# A nanobody against Dialister shikimate kinase

Target, shikimate kinase from Dialister (possibly a single domain of the protein): MHRKPITKNIFLIGMPGAGKSTIGKILSENLFLPFYDADIYLESSIGKSISSLFIQGEDIFRDIETEILKKLVLKKAIIATGGGVIVRKENRELLKKEGFVFFIDRKIEDIKKDIQKEYRPLLRKGVSLESLYEERLPLYKEVADFHILNKVRISEVIDEIQEKIKQLHILQKV

Starting nanobody: QVQLQESGGGLVQPGGSLRLSCAASGTDISDNGMGWYRQAPGKERELVASISLNDYIRYAESVEGRFTISRDNVKNTLYLQMNSLKPEDTAMYYCRDGYSQSWGQGTQVTVSS

Modelled complex:
């Protein structure tokens, strides 16, 4: 048998508004790999918005999020995850096992400029982006294989991620 | 500097065959996602066939079973074998290297009786 193809997922993790879906779509186009946005996939699968699930309880949403992640890891795709996907230990273990994990780290001040038009359950309750970031940063770092700073030039971010993926692909051609 | 040079287009009768080639330089296509696109007059450029980074092959539904994408890593060349050609396949065909986001100049395929 020849070399094994890369069969693992490419996970993008990071704060809400970090650019995960935008980056993921471009990578999908460039690498010719399928793309899933986990939040869109969850809402489509359940037939309810994430906001409505949070009204029923955060634990209810997190249970559904875990079940959705279990389905997504089977896709062997580029997956933009929800900002809170790393909250549960089971999810962190799945991400580490089932793919290469890229933490997309964008400055909170830049996120604030974009996310003002999005409605997120925790942010509507007055939880600050800064406090979420401080709480979640250790978990993003625990899971990530690569820490990617999302600066002003998306092309540089794409080039950096693509180079890492190419290097991983070459290393697995043994 | 990545360069892609398509060739193999031409005029062919319905039911005929053509093989397109895309010679690459400045990149090693064996490590890249690669694709063939086409653009008919007045239409948007559409993906026809692709090979992903993981060597997964996909075809547009309109060409599946008739077209075959392949690559020769020694020659650093991407191919599109087009069989059972139809007038609807008439278009300018372009090669794309997804890694560098580079396009070739295109080669014209015309299917006419």
């Amino acid at each position: 048998m020849h070399r094994k193809p890369i069969t693992k997922n490419i996970f993008l993790i990071g704060m809400p508004g970090a650019g995960k879906s935008t980056i993921g779509k471009i990578l999908s186009e460039n690498l010719f790999l399928p793309f899933y946005d986990a939040d869109i996939y969850l809402e489509s699968s359940i037939g309810k918005s994430i906001s409505s699930l949070f009204i029923q309880g955060e634990d209810i949403f997190r249970d559904i999020e875990t079940e959705i992640l279990k389905k997504l890891v089977l896709k062997k795709a580029i997956i933009a995850t929800g900002g809170g996907v790393i909250v549960r230990k089971e999810n962190r273990e799945l991400l580490k096992k089932e793919g290469f994990v890229f933490f997309i780290d964008r400055k909170i001040e830049d996120i604030k400029k974009d996310i003002q038009k999005e409605y997120r359950p925790l942010l509507r309750k007055g939880v600050s982006l800064e406090s979420l970031y401080e709480e979640r940063l250790p978990l993003y770092k625990e899971v990530a294989d690569f820490h990617i700073l999302n600066k002003v030039r998306i092309s540089e971010v794409i080039d950096e991620i693509q180079e890492k993926i190419k290097q991983l692909h070459i290393l697995q051609k043994v | 500097q990545v360069q892609l040079q398509e060739s193999g287009g031409g005029l062919v009768q319905p039911g005929g065959s053509l093989r397109l080639s895309c010679a690459a330089s400045g990149t090693d296509i064996s490590d890249n996602g690669m694709g063939w696109y086409r653009q008919a007059p007045g239409k948007e450029r559409e993906l026809v066939a692709s090979i992903s980074l993981n060597d997964y092959i996909r075809y547009a539904e309109s060409v599946e079973g008739r077209f075959t994408i392949s690559r020769d890593n020694v020659k650093n060349t991407l191919y599109l074998q087009m069989n059972s050609l139809k007038p609807e396949d008439t278009a300018m065909y372009y090669c794309r290297d997804g890694y560098s986001q580079s396009w070739g100049q295109g080669t014209q395929v015309t299917v006419s009786s």

Residues are numbered sequentially along each chain, not by an antibody scheme. Nothing here was measured: all structures and binding effects are computed predictions.

The site combines a stretch of the target around Asn30, Leu31 and Phe32 with a helix bearing Gln162, Lys166 and His169. Initially, the nanobody's Tyr37, Leu47, Ser50 and Ser52 surround target Phe32, while its Leu53 makes a backbone hydrogen bond with target Leu31. Its Asn32 and Tyr99 face the helix.

Mutations are always in the nanobody. Each design is compared with its parent, the best design up to that point.

## N32D + L53V + Y99F

With N32D + L53V + Y99F, computed binding goes up, and this design becomes the parent. Phe99, lacking tyrosine's hydroxyl, loses the hydrogen bond to target Glu163 but adds contact with target Leu31 and Ile165, nonpolar neighbours that plausibly suit it. Asp32 gives up a hydrogen bond to target Lys166, and Val53 keeps target His169 but loses the backbone bond. No single mutation can be credited.

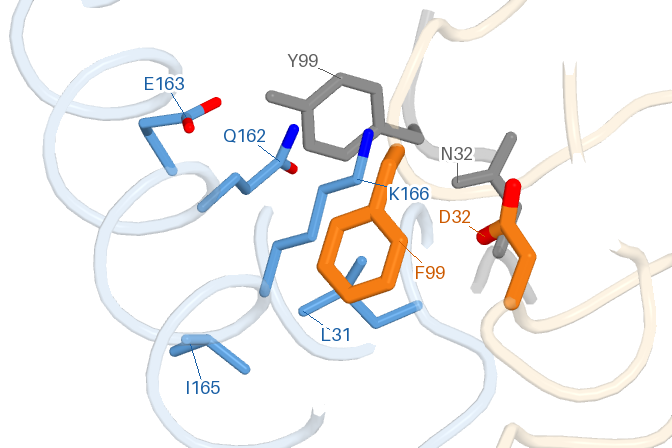
Y99F and N32D near target Leu31, Glu163, Ile165 and Lys166, with old side chains gray, new ones orange and target residues blue. These views use one predicted model apiece and draw its polar contacts as dashes; the discussion ignores those that don't recur across predictions.

## G35L

G35L is predicted to weaken binding greatly, and no reliable pose emerges. In CDR1, Gly35 only grazes target Phe32. Leucine probably crowds the space that ring occupies.

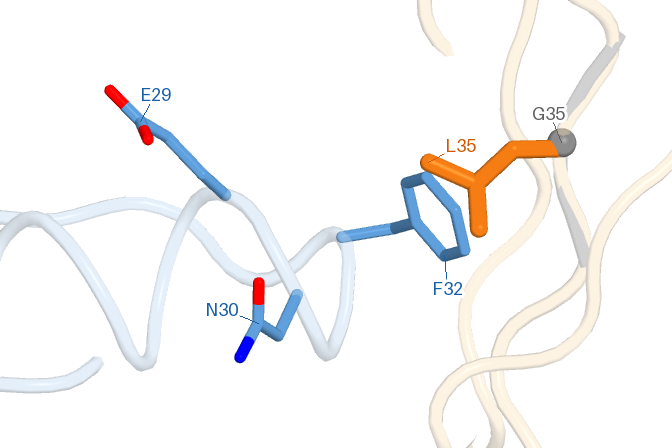
G35L overlaid on the parent's pose, near target Asn30 and Phe32.

## G33L + G98D + F99P

Predicted affinity decreases sharply with G33L + G98D + F99P, leaving the binding mode uncertain. Both glycines lie close to target Leu31 and Phe32, where bulk or charge may fit poorly. Proline also removes the CDR3 ring that meets the target helix.

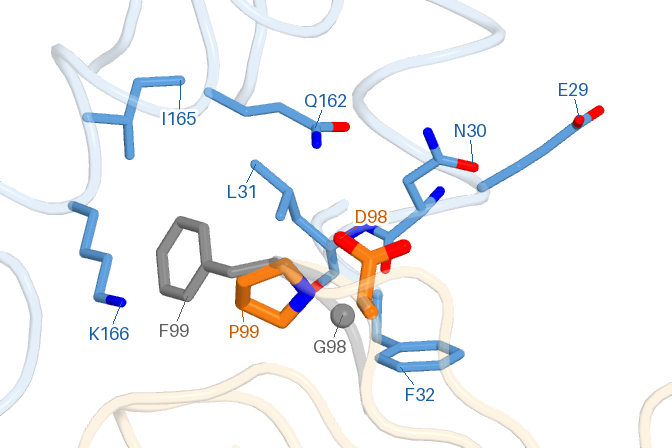
F99P and G98D overlaid on the parent's pose, near target Leu31, Gln162 and Lys166.

## D55Y + G98Y + Q101N

D55Y + G98Y + Q101N is predicted to be severely damaging, with no dependable pose. The parent's Asp55 has no stable contact, but its Gly98 and Gln101 adjoin target Asn30. Tyrosine may crowd this spot, and the shorter asparagine may miss glutamine's hydrogen bond to the target backbone.

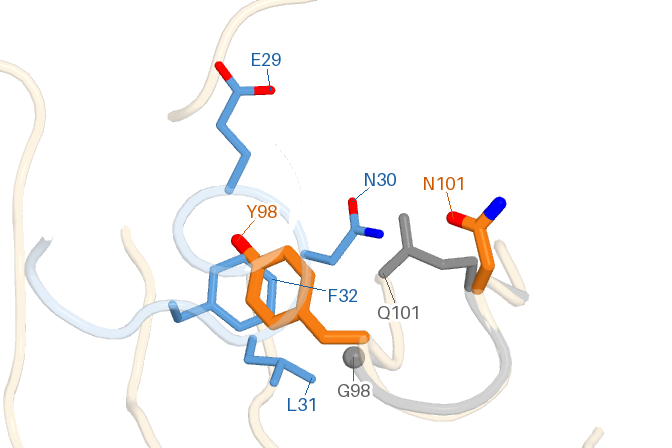
G98Y and Q101N overlaid on the parent's pose, near target Asn30 and Leu31.

## S30G + D31I + Y56R

S30G + D31I + Y56R is predicted to be advantageous and is carried forward. Ile31 trades aspartate's salt bridge to target Lys173 and hydrogen bond to target His169 for packing against target Arg3, His169 and Ile170. Gly30 loses a backbone bond to target Arg3, while Arg56 bonds to the backbone of target Lys75 and Lys76. Nanobody Val53 also recovers the backbone pairing with target Leu31. Added nonpolar contact may contribute, though the effects cannot be separated.

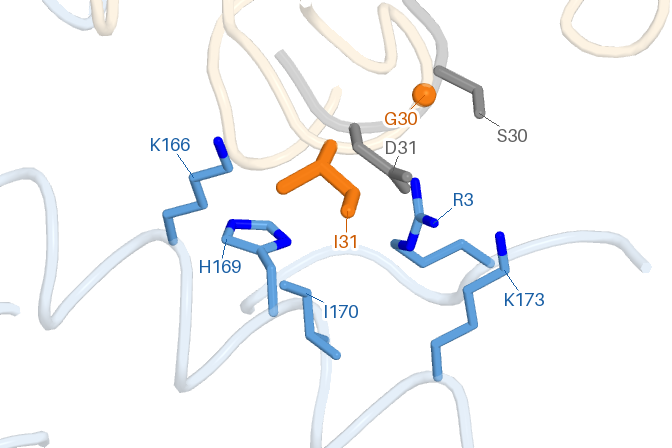
D31I and S30G near target Arg3, His169, Ile170 and Lys173.

## G30S + N54F + F99L

Computed binding goes down steeply with G30S + N54F + F99L. Ser30 gains a hydrogen bond to target Lys173, and Phe54 in CDR2 reaches target Ile10. However, Leu99 loses the ring's packing with target Leu31 and Lys166, and nanobody Gln101 releases the backbone of target Asn30. The new contacts apparently do not compensate.

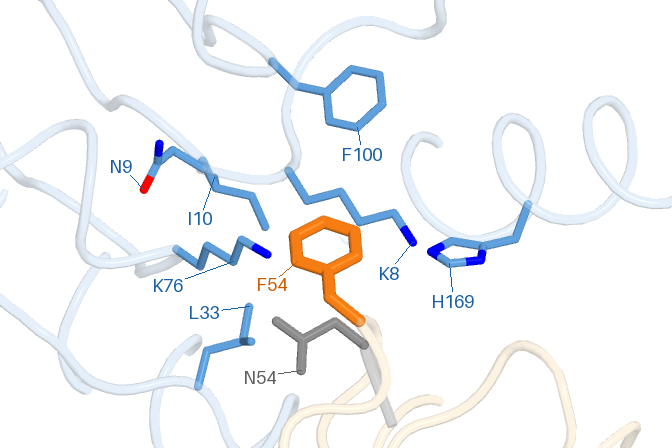
N54F near target Ile10 and Leu33.

## I31L + F99Y

I31L + F99Y is predicted to weaken binding markedly. The nanobody's Leu31 exchanges target His169 for Lys166, and Tyr99 regains target Glu163 while losing target Leu31. Nanobody Asp32 forms a salt bridge with target Lys166, but its Arg56 and Gln101 lose hydrogen bonds. Restoring the hydroxyl's bond is evidently no guarantee of improvement.

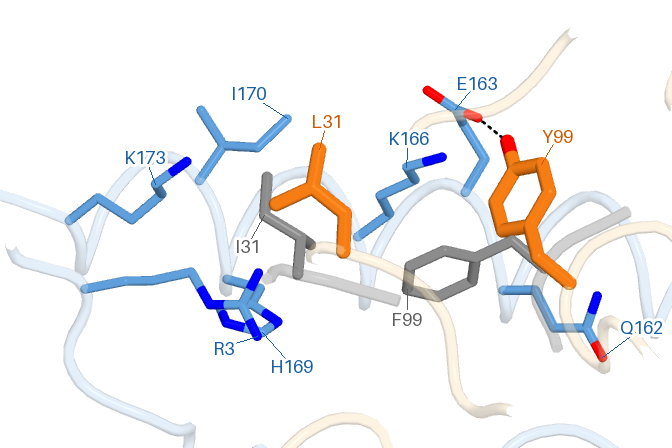
F99Y and I31L near target Glu163, Lys166 and His169.

## G35D + V53I + G98R

For G35D + V53I + G98R, predicted affinity decreases greatly and the pose is unresolved. Charged side chains replace both glycines beside target Phe32, where they could be costly to bury. Isoleucine also enlarges Val53, which fits among target Leu31, Leu33 and His169.

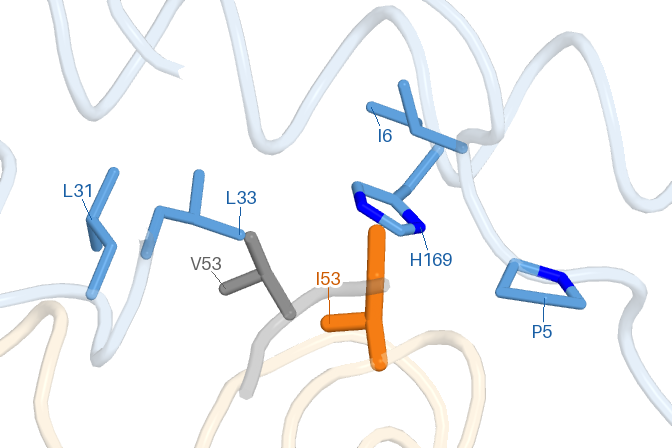
V53I overlaid on the parent's pose, near target Leu31, Leu33 and His169.

## D55S + F99E + Q101W

D55S + F99E + Q101W is predicted to be highly damaging and yields no trustworthy pose. Glutamate puts a charge where phenylalanine met target Leu31, a likely mismatch. The other mutations alter residues touching target Pro5 and Asn30, so the cause is uncertain.

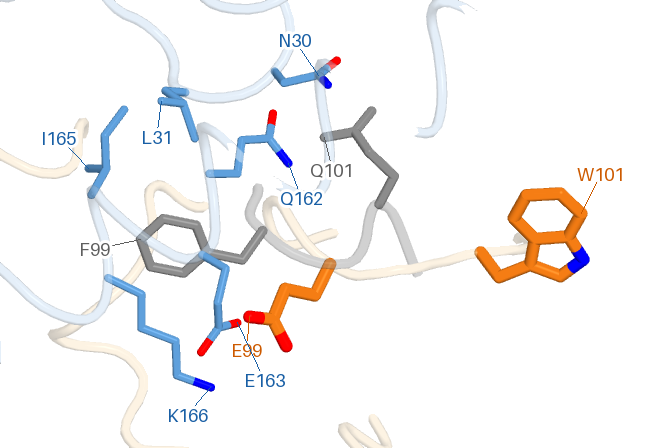
F99E and Q101W overlaid on the parent's pose, near target Asn30, Leu31 and Lys166.

## G30D + R56W + F99V

Computed binding goes down with G30D + R56W + F99V, although Asp30 gains a salt bridge to target Arg3. Trp56 rests against target Lys76 without arginine's hydrogen bonds. Val99 keeps the backbone bond to target Gln162 but seems too short to reach target Leu31 and Lys166.

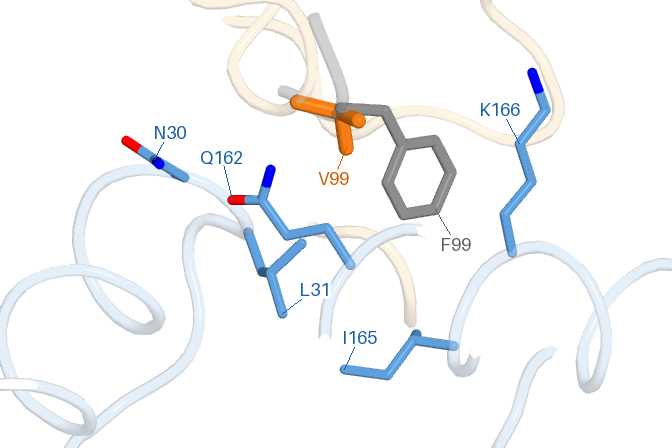
F99V near target Leu31, Gln162 and Lys166.

## D28L + V53P

D28L + V53P is predicted to weaken binding severely, and the complex cannot be modelled with confidence. Asp28 has no lasting target contact, making V53P the likelier cause. Proline lacks an amide hydrogen and could disrupt the backbone pairing with target Leu31.

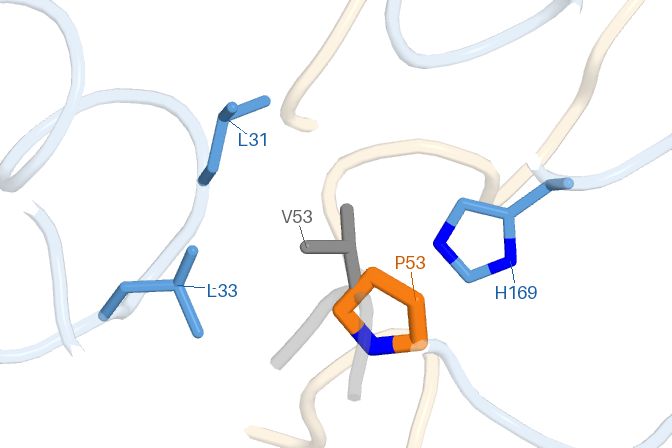
V53P overlaid on the parent's pose, near target Leu31, Leu33 and His169.

## G33D + D55N

Predicted affinity decreases substantially with G33D + D55N, with no settled pose. Asp33 would bring a carboxylate beside the nonpolar ring of target Phe32. That seems harsher than neutralizing Asp55 beside target Pro5, but neither is tested alone.

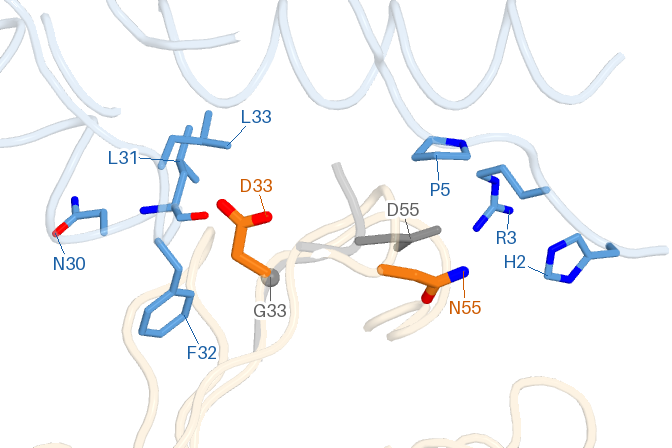
G33D and D55N overlaid on the parent's pose, near target Pro5, Leu31 and Phe32.

## G98Y

G98Y alone is predicted to be very damaging and leaves the pose in doubt. Gly98 skims target Asn30, Leu31, Phe32 and Gln162. Its sparse contact probably marks a narrow gap, or CDR3 may need a backbone shape that favors glycine.

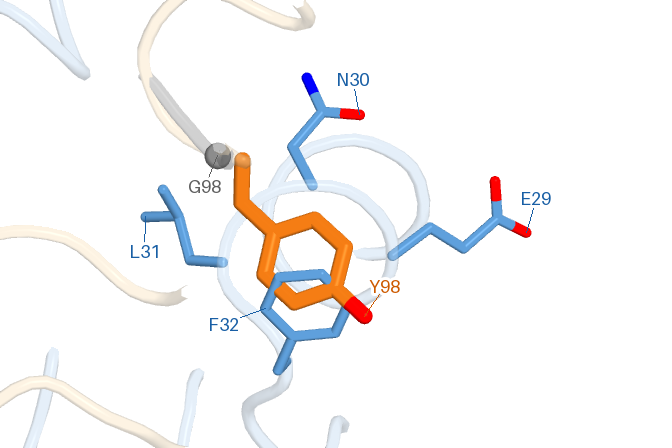
G98Y overlaid on the parent's pose, near target Asn30, Leu31 and Phe32.

## G33P

G33P is predicted to strengthen binding, giving a new parent. Where glycine merely brushed target Phe32, proline nestles against both target Leu31 and Phe32. Its compact, uncharged ring may fit where leucine or aspartate would not, and may stiffen CDR1. Nanobody Asp32 also gains a salt bridge to target Lys166, and nanobody Arg96 a hydrogen bond to target Asn30.

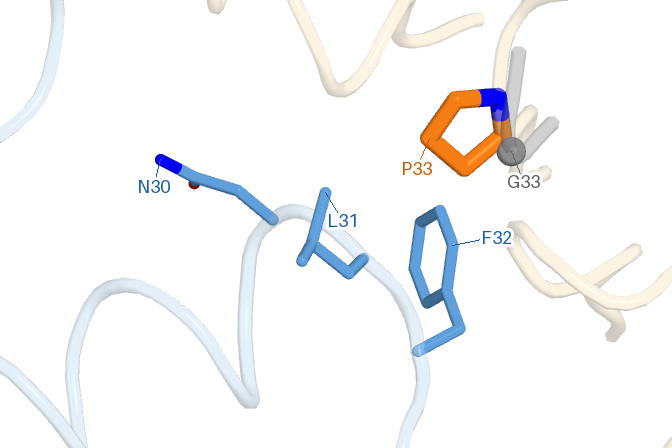
G33P near target Asn30, Leu31 and Phe32.

## R56E + R58N

With R56E + R58N, predicted affinity increases, and both mutations are kept. In the parent, these CDR2 arginines only graze target Lys76 and Phe32, and neither replacement makes a stable contact. The contacts do not explain the gain, though less positive charge might suit a lysine-rich target.

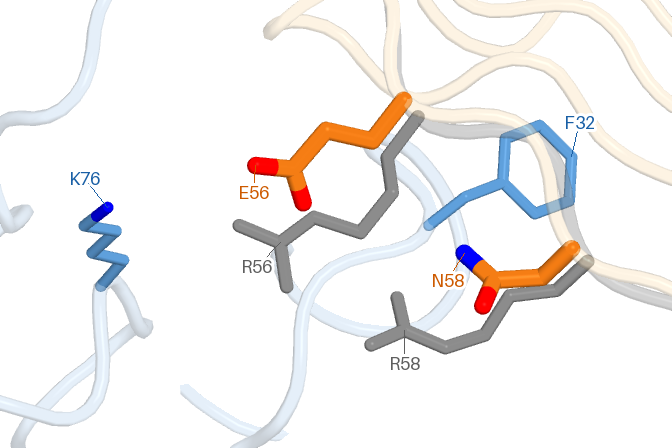
R56E and R58N near target Phe32 and Lys76.

## G35P + N54F

Computed binding goes down heavily with G35P + N54F. Pro35 meets target Phe32, and Phe54 spreads across target Thr7, Lys8, Ile10 and Leu33. Meanwhile, the nanobody's Arg96 and Gln101 lose their hold on target Asn30. The added bulk may shift the nanobody, or proline may strain its backbone.

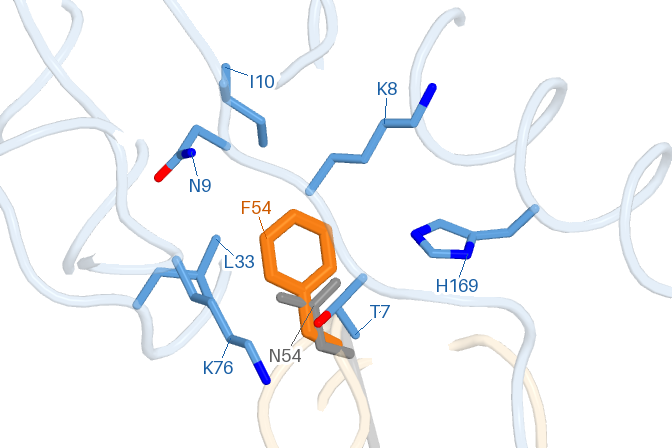
N54F near target Thr7, Lys8, Ile10 and Leu33.

## G35L + R96V + G98Y

G35L + R96V + G98Y is predicted to weaken binding drastically, with no credible pose. Both glycine substitutions were already damaging individually in the predictions. Valine cannot make arginine's hydrogen bond to target Asn30, but its own effect is masked.

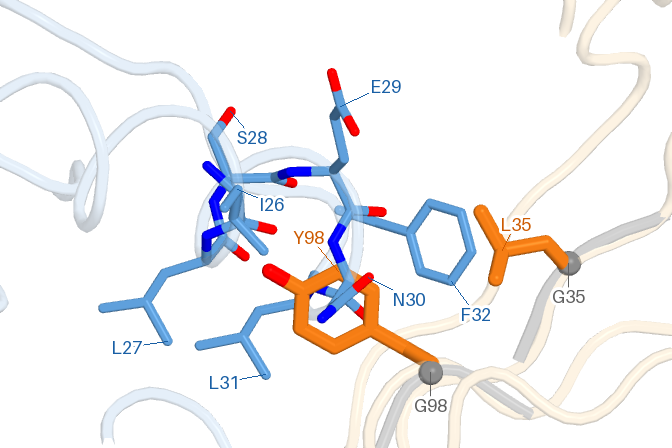
G98Y and G35L overlaid on the parent's pose, near target Asn30, Leu31 and Phe32.

## F99L + Q101G

Predicted affinity decreases with F99L + Q101G. Leu99 retains target Gln162 and Lys166 but loses target Leu31 and Ile165, and Gly101 no longer touches target Asn30. Both smaller residues probably leave part of the site uncovered.

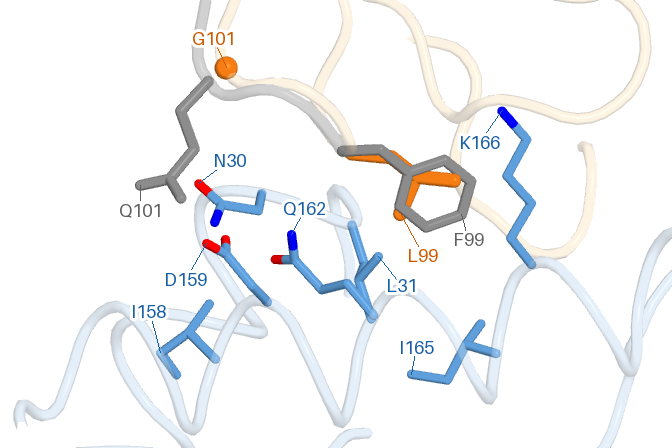
F99L and Q101G near target Asn30, Leu31, Ile165 and Lys166.

## What this target wants from a binder

The best design carries S30G + D31I + N32D + G33P + L53V + Y56E + R58N + Y99F. Its predicted binding is far stronger than the starting nanobody's, and its interface is modelled with confidence.

Final sequence: QVQLQESGGGLVQPGGSLRLSCAASGTDIGIDPMGWYRQAPGKERELVASISVNDEINYAESVEGRFTISRDNVKNTLYLQMNSLKPEDTAMYYCRDGFSQSWGQGTQVTVSS

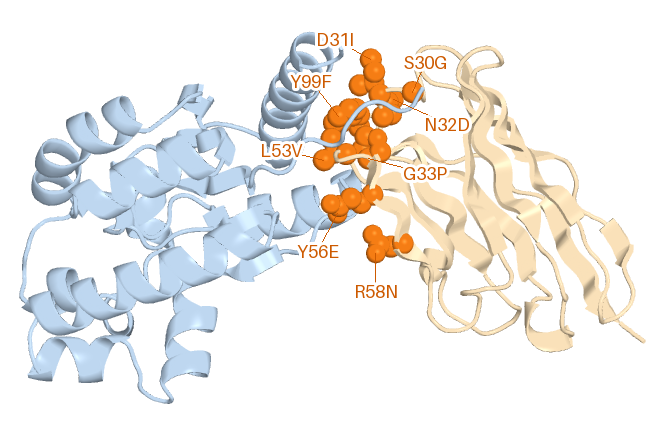
The final complex, with the target pale blue, the nanobody pale orange and side chains that differ from the start as orange spheres.

The predictions favor close, largely nonpolar packing around target Leu31 and Phe32. The nanobody supplies it through Pro33, Tyr37, Leu47, Ser50 and Ser52, together with Val53 and its backbone pairing. Against the target helix, they favor a plain aromatic ring at nanobody position 99 and a branched hydrophobic residue, isoleucine, at 31. Polar support comes from nanobody Asp32 at target Lys166 and from nanobody Arg96 and Gln101 at target Asn30. Of the retained mutations, only G33P is tested alone.

The predictions argue most directly against bulk at nanobody Gly35 and Gly98. With less certainty, because the mutations came in groups, they disfavor charge beside target Phe32, proline at nanobody position 53, phenylalanine at 54 and smaller or more polar residues at 99. Extra contacts at the rim seem a poor exchange for a disturbed fit around target Asn30, Leu31 and Phe32.